# A nanobody meets archaeal ribosomal protein uL13

The target, archaeal large ribosomal subunit protein uL13: MKVALMSEQSITVFDADGMIAGRLAAKMAKAALMGNHVVVVNVEKAIITGDRRTVIDAYKTKREIRNSANPTKGPFHEKRPDRMFRRMVRGMLPWSTPRARAAYKRVRVFIGVPGEFAGNEKTVLEDSRYRSPRRKHVTMGDLSHELGWTGLEVA

The starting nanobody: EVQLVESGGGLVQPGGSLRLSCAASGFIFELDFMSWVRQAPGKGLEWVATITGGSIFSDYVDSVKGRFTISRDNAKKSLYLQMNSLRAEDTAVYYCARGGSQGDRFDYRGQGTLVTVSS

Backbone model:
């Protein structure tokens, strides 16, 4: 039986439902650089702002980019929303530094809510919230399905 | 094929309450923001409320804030609207809609459910 000090584990679970993916990813990168362990759940419900067709086409174009001459810039192949989001976080870290690489290891991202975090309080970052639900957007899950992911059941 | 089936409407006196339901099928319900929209007699569609896929956030048109509550049950693929303190101006056909965020278009498919608020 342990009595943990609040700062001892430093794990914060963030709910991505209704969050602007880019804004949330920036917050996760910053928190991880500060030494915090962060967990992001419901990532398939995060959103990317913009016209659905435009966003999907942009991501399909990224997957077709050839980078064989530059091994440090691999093609963008992620189809799963958890891997796509974690890659966004990587893109917001100063990757040339060991500190950034260590920070990246502190970021864990999940589709839905895994059982190990089901009992955790989920933090909602109000300043990453999509405040204009009537404006154009696409969820990361929807984008992922357009890219070939088959992880959630259609009826 | 996407299906949205509304129910729960009826005649109610001012100040009364109703709970609308929407049964959804044919799409991945839990990913979509879901909305209620309404159409008063002789008027165009008016957005009423929207809820995120995981119910973390909901938003309402100013005229119903504090009186209406949108909710969803992803396991039952159902959307709800609890309407309290009803007023004559709430009289309308209410439609359940997918999204609410693909521009100014709402993806509604059902026949709607009529709410009449009158003495």
């Amino acid at each position: 039986m342990k009595v943990a000090l609040m700062s001892e584990q430093s794990i914060t679970v963030f709910d991505a439902d209704g969050m602007i993916a880019g804004r949330l990813a920036a917050k996760m990168a910053k928190a991880a650089l500060m030494g915090n362990h962060v967990v992001v759940v419901n990532v398939e419900k995060a959103i990317i702002t913009g016209d659905r067709r435009t966003v999907i086409d942009a991501y399909k174009t990224k997957r077709e980019i050839r980078n064989s001459a530059n091994p440090t810039k691999g093609p963008f192949h992620e189809k799963r929303p958890d891997r796509m989001f974690r890659r966004m976080v990587r893109g917001m870290l100063p990757w040339s530094t060991p500190r950034a690489r260590a920070a990246y290891k502190r970021v864990r991202v999940f589709i839905g809510v895994p059982g190990e975090f089901a009992g955790n309080e989920k933090t909602v970052l109000e300043d990453s919230r999509y405040r204009s639900p009537r404006r154009k957007h696409v969820t990361m899950g929807d984008l992922s399905h357009e890219l070939g992911w088959t992880g959630l059941e259609v009826a | 094929e996407v299906q949205l089936v509304e129910s729960g409407g009826g005649l109610v006196q001012p100040g009364g309450s109703l709970r609308l339901s929407c049964a959804a099928s044919g799409f991945i319900f839990e990913l979509d923001f879901m909305s209620w929209v309404r159409q008063a007699p002789g008027k165009g569609l008016e957005w009423v409320a929207t809820i995120t896929g995981g119910s973390i956030f909901s938003d309402y048109v100013d005229s119903v804030k504090g009186r209406f509550t949108i909710s969803r049950d992803n396991a039952k693929k159902s959307l709800y609207l609890q309407m309290n303190s009803l007023r004559a101006e709430d009289t309308a056909v209410y439609y359940c809609a997918r999204g609410g965020s693909q521009g100014d278009r709402f993806d509604y498919r059902g026949q709607g459910t009529l709410v009449t608020v009158s003495s």

Residues are numbered sequentially along each chain, not by an antibody scheme. The binder's first recognition loop, CDR1, lies against target residues that include Glu44, His137, Asp142 and Leu152. CDR2 curls around target Asp17 and reaches Pro133, while CDR3 sits near target Arg134. Every structure and outcome here comes from comparing computer predictions, and nothing is measured. Each variant is built on the best design so far, the incumbent, and judged against it.

## Along CDR1 and CDR2

Problem: What is your verdict on phenylalanine in place of Asp32: a help, a hindrance, or neither for binding?

Solution: A large predicted help. The binder's aspartate sits close to target Asp142, one negative charge beside another, whereas phenylalanine rests against that residue. Binder Leu31 also gains a backbone hydrogen bond to target Thr139, and binder Phe33 and Thr52 now touch target Gly18. Trading repulsion for packing plausibly lets both loops settle. This variant becomes the incumbent.

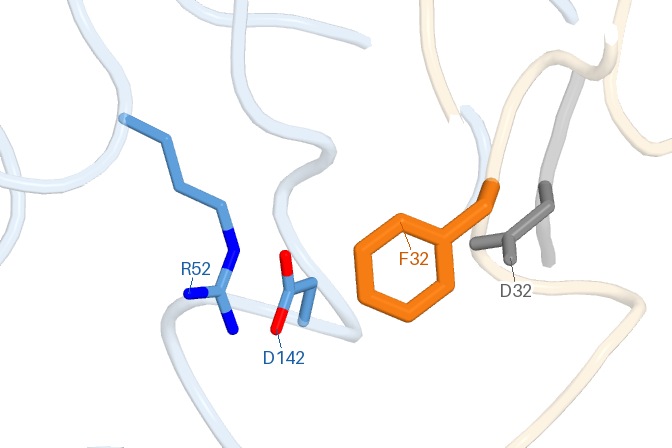
Phenylalanine (orange) in place of Asp32 (gray), with target Arg52 and Asp142 in blue. Dashes in these pictures mark polar contacts in a single prediction; the text counts only contacts that most of the models share.

Problem: Is there any binding benefit from tryptophan in place of Phe57, in CDR2?

Solution: None; it is a serious predicted liability. Phenylalanine lies against target Met19, Val124 and Arg129. Tryptophan keeps Arg129 and reaches Arg131, but leaves both hydrophobic partners. Among other losses, binder Thr52 gives up its hydrogen bond to target Asp17, suggesting that the larger ring displaces the loop.

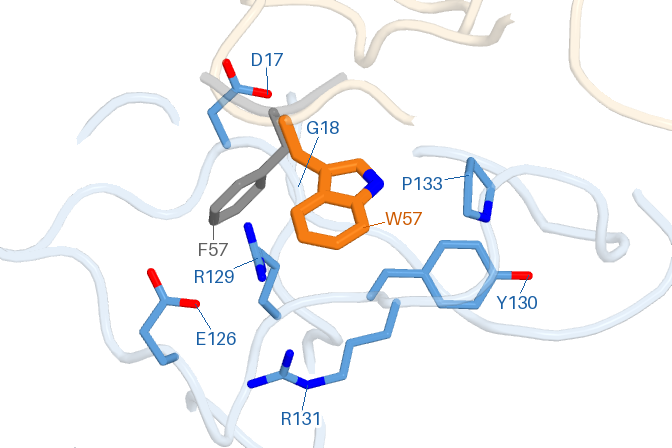
Tryptophan in place of Phe57, with target residues including Asp17, Arg129 and Arg131.

Problem: Weaker or stronger: the binder with serine in place of Thr52?

Solution: Much weaker, by prediction. Both hydroxyls hydrogen-bond to target Asp17, but only threonine also contacts target Gly18. Its extra methyl group probably fills a small space that serine leaves empty.

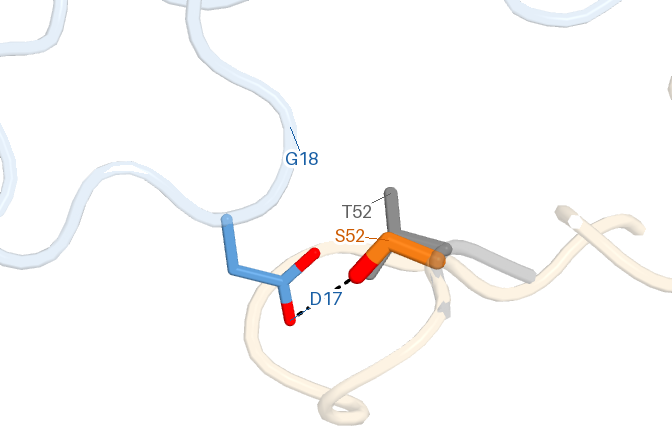
Serine in place of Thr52, with target Asp17 and Gly18.

Problem: What is the expected binding outcome of tyrosine in place of Phe27, in CDR1?

Solution: Binding is expected to stay about the same. Either residue makes a backbone-to-backbone hydrogen bond with target Ala155, and the added hydroxyl finds no target partner. The incumbent keeps phenylalanine.

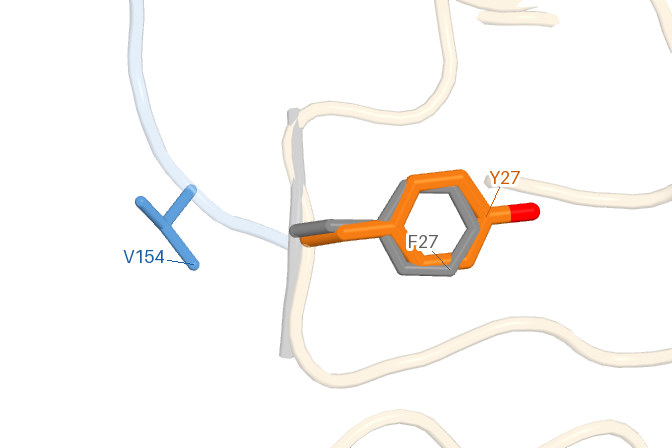
Tyrosine in place of Phe27, with target Val154.

## The CDR2 turn beside target Asp17

Problem: Would you call isoleucine in place of Thr52 a help, a hindrance, or neither?

Solution: A major predicted hindrance. The variant cannot be placed reliably on the target, so its contacts are unknown. Isoleucine is branched like threonine but lacks the hydroxyl that bonds to target Asp17. Taken with serine, it suggests that this position needs both the hydrogen bond and a close fit.

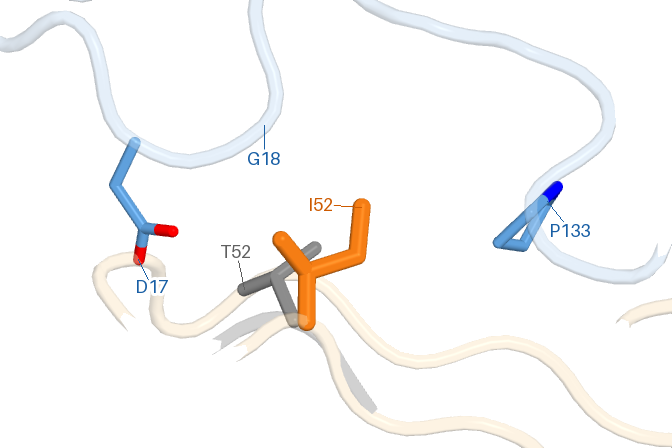
Isoleucine in place of Thr52, laid onto the incumbent's pose, with target Asp17, Gly18 and Pro133.

Problem: Does binding gain anything from histidine in place of Gly54?

Solution: No, it is predicted to suffer badly. Histidine keeps the backbone hydrogen bond to target Asp17 and adds packing against target Asp17, Asn42 and Lys45. Other contacts appear too, but binder Thr52 parts from target Gly18, and binder Ile56 from target Val124. The turn may depend on glycine's backbone freedom, so more contacts need not mean a better design.

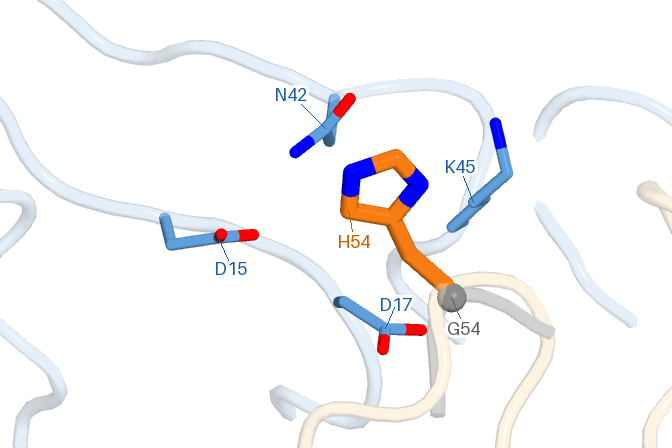
Histidine in place of Gly54, with target Asp15, Asp17, Asn42 and Lys45.

## The phenylalanines of CDR1

Problem: Is the binder weaker or stronger with glutamine in place of Phe33?

Solution: Weaker, as modelled. The ring spans target Gly18, Ile47, Tyr130, Pro133 and His137, of which glutamine retains only His137. Binder Gln102 also loses touch with target Lys136. A flexible polar chain seems a poor substitute for a broad ring on this partly hydrophobic patch.

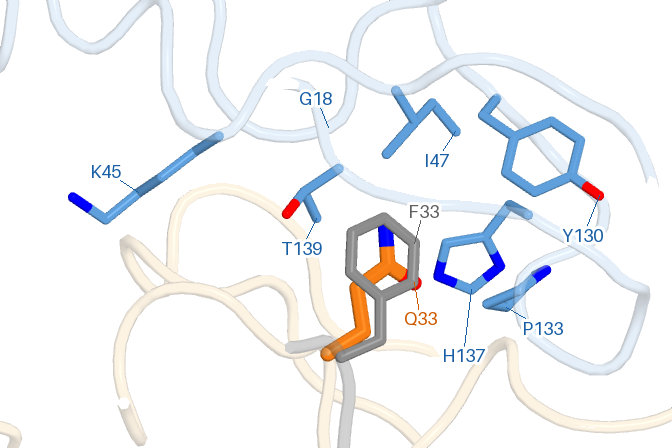
Glutamine in place of Phe33, with target residues including Ile47, Tyr130, Pro133 and His137.

Problem: What should we expect for binding with asparagine in place of Phe32?

Solution: Sharply diminished binding is expected. Where phenylalanine leans on target Asp142, the asparagine variant yields no trustworthy arrangement to inspect. Since asparagine is also uncharged, the earlier gain probably owes something to the ring itself, beyond removing aspartate's charge.

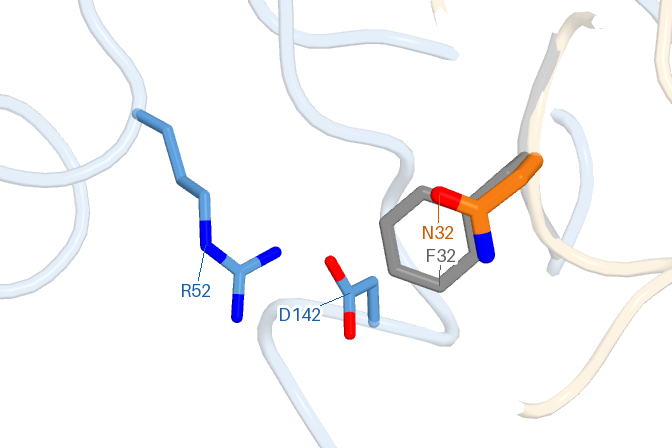
Asparagine in place of Phe32, with target Arg52 and Asp142.

Problem: Help, hindrance, or neither: glutamate in place of Phe27?

Solution: A large hindrance in the prediction. The backbone bond to target Ala155 disappears, and glutamate finds no lasting partner. Binder Ile28 lets go of target Leu152 and Val154, as binder Lys77 does of Ala155. Given that tyrosine is tolerated, an aromatic ring here may shape CDR1 to receive the target's tail.

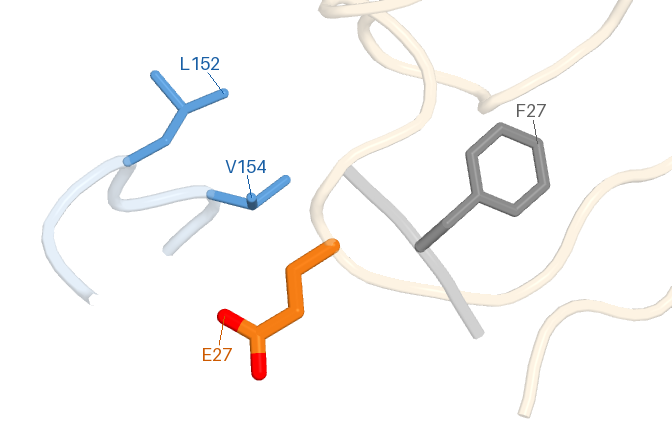
Glutamate in place of Phe27, with the old binder laid onto the new pose beside target Leu152 and Val154.

## From CDR2 to CDR3

Problem: Any binding benefit from asparagine in place of Thr52?

Solution: None; the computed cost is heavy. Asparagine still hydrogen-bonds to target Asp17 but misses target Gly18, as binder Phe33 now does. Binder Ser55 also loses its bond to Asp17, and new contacts elsewhere do not compensate. Again, threonine's shape appears to matter alongside its polarity.

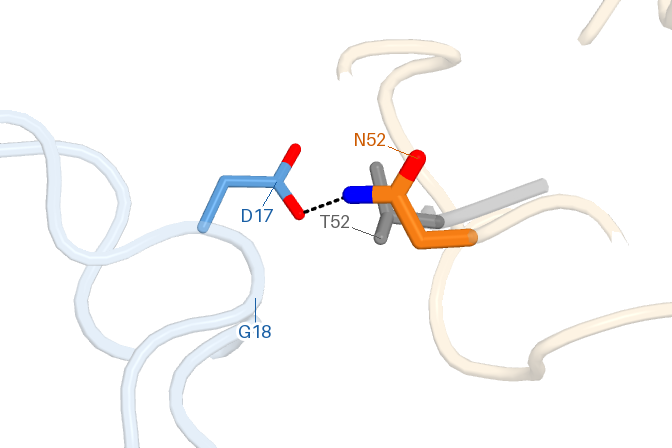
Asparagine in place of Thr52, with target Asp17 and Gly18.

Problem: Weaker or stronger: the binder with phenylalanine in place of Ser101, in CDR3?

Solution: Stronger, by prediction. The backbone-to-backbone hydrogen bond with target Arg134 persists, while serine's packing against that residue is lost. The ring gains no target partner, so the contacts do not explain the improvement. This variant, carrying Phe32 and Phe101, becomes the incumbent.

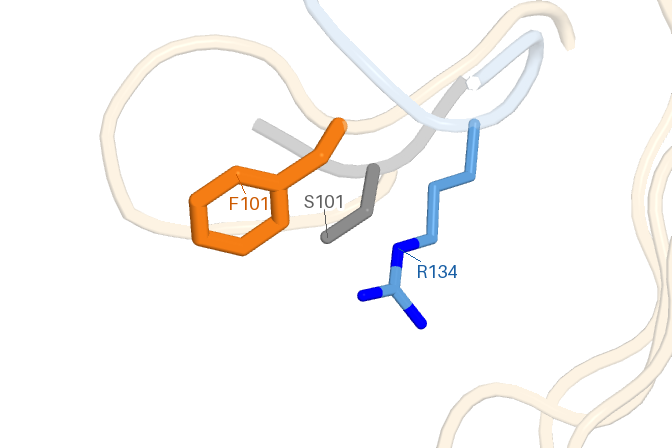
Phenylalanine in place of Ser101, with target Arg134.

Problem: What binding outcome do you expect from tyrosine in place of Phe101?

Solution: Predicted binding is essentially unchanged. Both residues hold target Arg134 through the backbone, which an extra hydroxyl on the ring is unlikely to disturb. Phenylalanine stays.

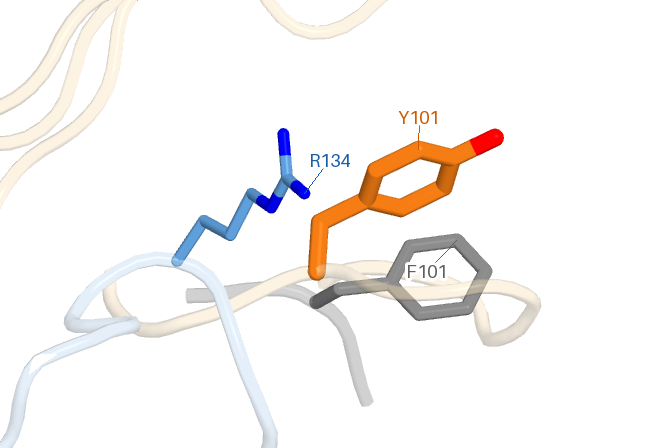
Tyrosine in place of Phe101, with target Arg134.

## CDR1 position 31 and the tip of CDR2

Problem: What is your verdict on tryptophan in place of Leu31: help, hindrance, or neither?

Solution: A severe predicted hindrance. Both residues touch target Glu44 and Gly141 and make a backbone bond to Thr139, but tryptophan exchanges target Leu152 for Trp149. Binder Ile28 also loses target His145. The bulky ring may fit poorly where leucine nestles.

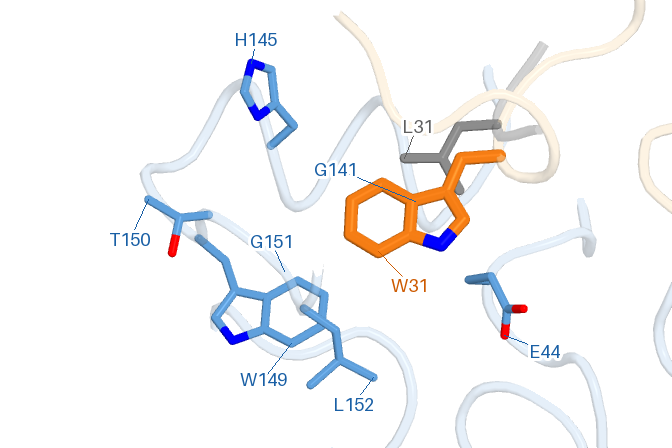
Tryptophan in place of Leu31, with target residues including Glu44, Gly141, Trp149 and Leu152.

Problem: Does histidine in place of Ile56 bring any binding benefit?

Solution: No, it brings a large predicted loss. Isoleucine touches target Asp15, Asp17 and Val124 and makes a backbone bond to Asp17. With histidine, the complex is too uncertain to read. Perhaps a rigid polar ring is hard to accommodate here.

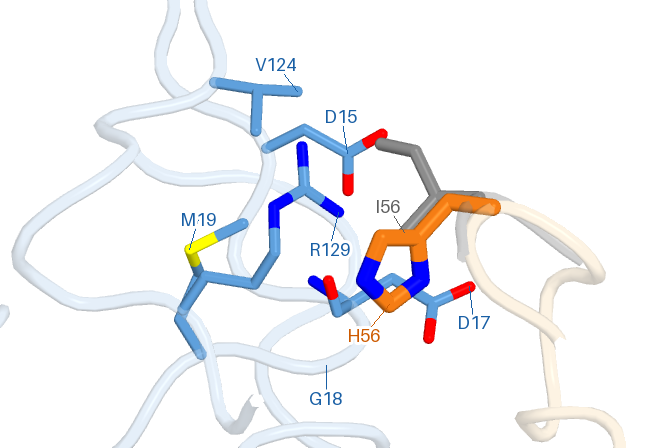
Histidine in place of Ile56, with target residues including Asp15, Asp17 and Val124.

Problem: Does arginine in place of Ser55 make the binder weaker or stronger?

Solution: Much weaker, as computed. The backbone bond to target Asp17 remains, but no salt bridge forms despite the opposite charges. Binder Glu30 gains target Lys45, while binder Phe33 loses target Gly18. These small shifts hardly explain so large a drop.

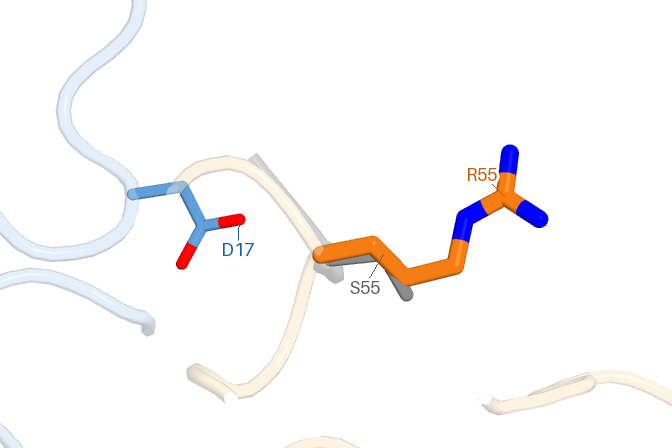
Arginine in place of Ser55, with target Asp17.

Problem: What is the expected effect on binding of tyrosine in place of Leu31?

Solution: Binding is expected to fall steeply. Like tryptophan, tyrosine leaves target Leu152 for Trp149. Some contacts form elsewhere, but binder Phe33, Trp47 and Thr50 lose target Gly18, Arg134 and Pro133, respectively. Both results suggest that a large aromatic here shifts how the nanobody sits.

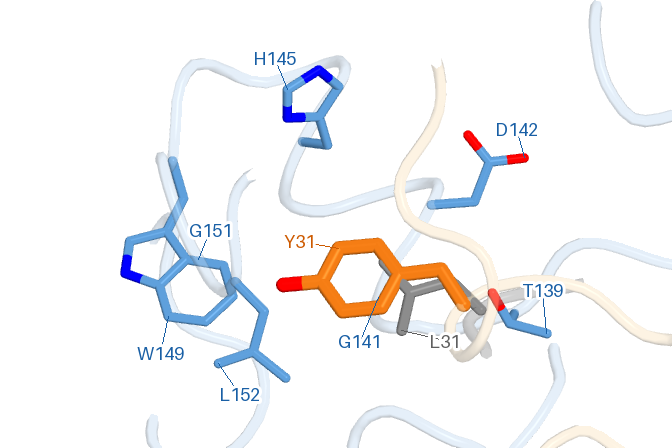
Tyrosine in place of Leu31, with target residues including Thr139, Gly141, Trp149 and Leu152.

Problem: Is glycine in place of Ser55 a help, a hindrance, or neither?

Solution: Neither, really, in the prediction. The hydrogen bond to target Asp17 uses the binder's backbone, which glycine also supplies. Serine's hydroxyl seems dispensable, although arginine shows that not every side chain suits. The incumbent retains serine.

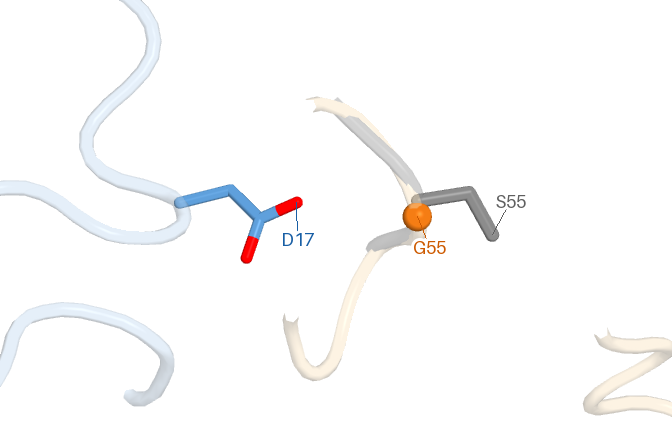
Glycine in place of Ser55, with target Asp17.

Problem: Any binding benefit from alanine in place of Ile56?

Solution: Yes, a predicted benefit. Alanine gives up target Asp15 and Val124 but keeps both the packing and the backbone bond at Asp17. A smaller side chain may let the turn close more comfortably around that aspartate, which would also fit histidine's poor showing. The mutation is kept.

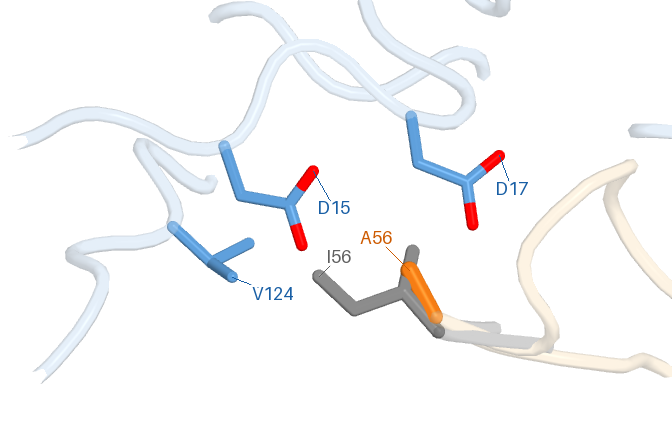
Alanine in place of Ile56, with target Asp15, Asp17 and Val124.

## The whole interface

The best design overall carries Phe32, Ala56 and Phe101. Its interface is modelled with confidence, and it is predicted to bind far better than the start.

Its sequence: EVQLVESGGGLVQPGGSLRLSCAASGFIFELFFMSWVRQAPGKGLEWVATITGGSAFSDYVDSVKGRFTISRDNAKKSLYLQMNSLRAEDTAVYYCARGGFQGDRFDYRGQGTLVTVSS

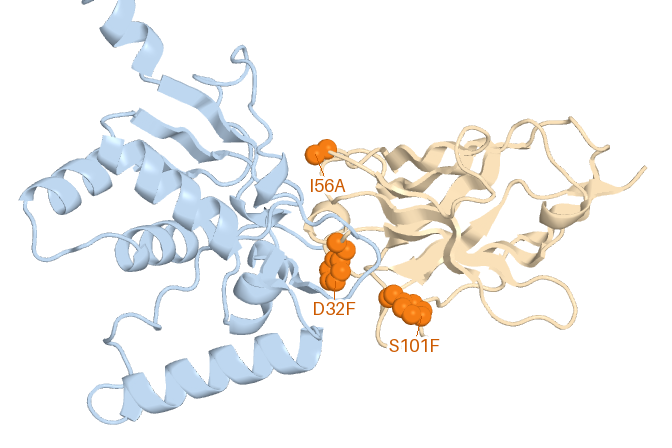
The whole complex, with the target pale blue, the binder pale orange and the side chains that differ from the start as orange spheres.

In CDR1, the predictions favor hydrophobic side chains of particular shapes: leucine at 31 against target Leu152, phenylalanine at 32 against target Asp142, and phenylalanine at 33 across target Ile47, Pro133 and His137. Binder Ile28 lies along the target's tail, apparently supported by an aromatic residue at 27. In CDR3, they favor an aromatic at 101, although its contact with target Arg134 runs through the backbone.

In CDR2, they favor a compact turn whose backbone, from 53 to 56, surrounds target Asp17 with hydrogen bonds. That means threonine at 52, glycine at 54, serine or glycine at 55 and alanine at 56, followed by phenylalanine at 57. They count against acidic residues at 27 or 32, polar amides at 32 or 33, larger side chains at 31 or 57, and added bulk in the turn around target Asp17.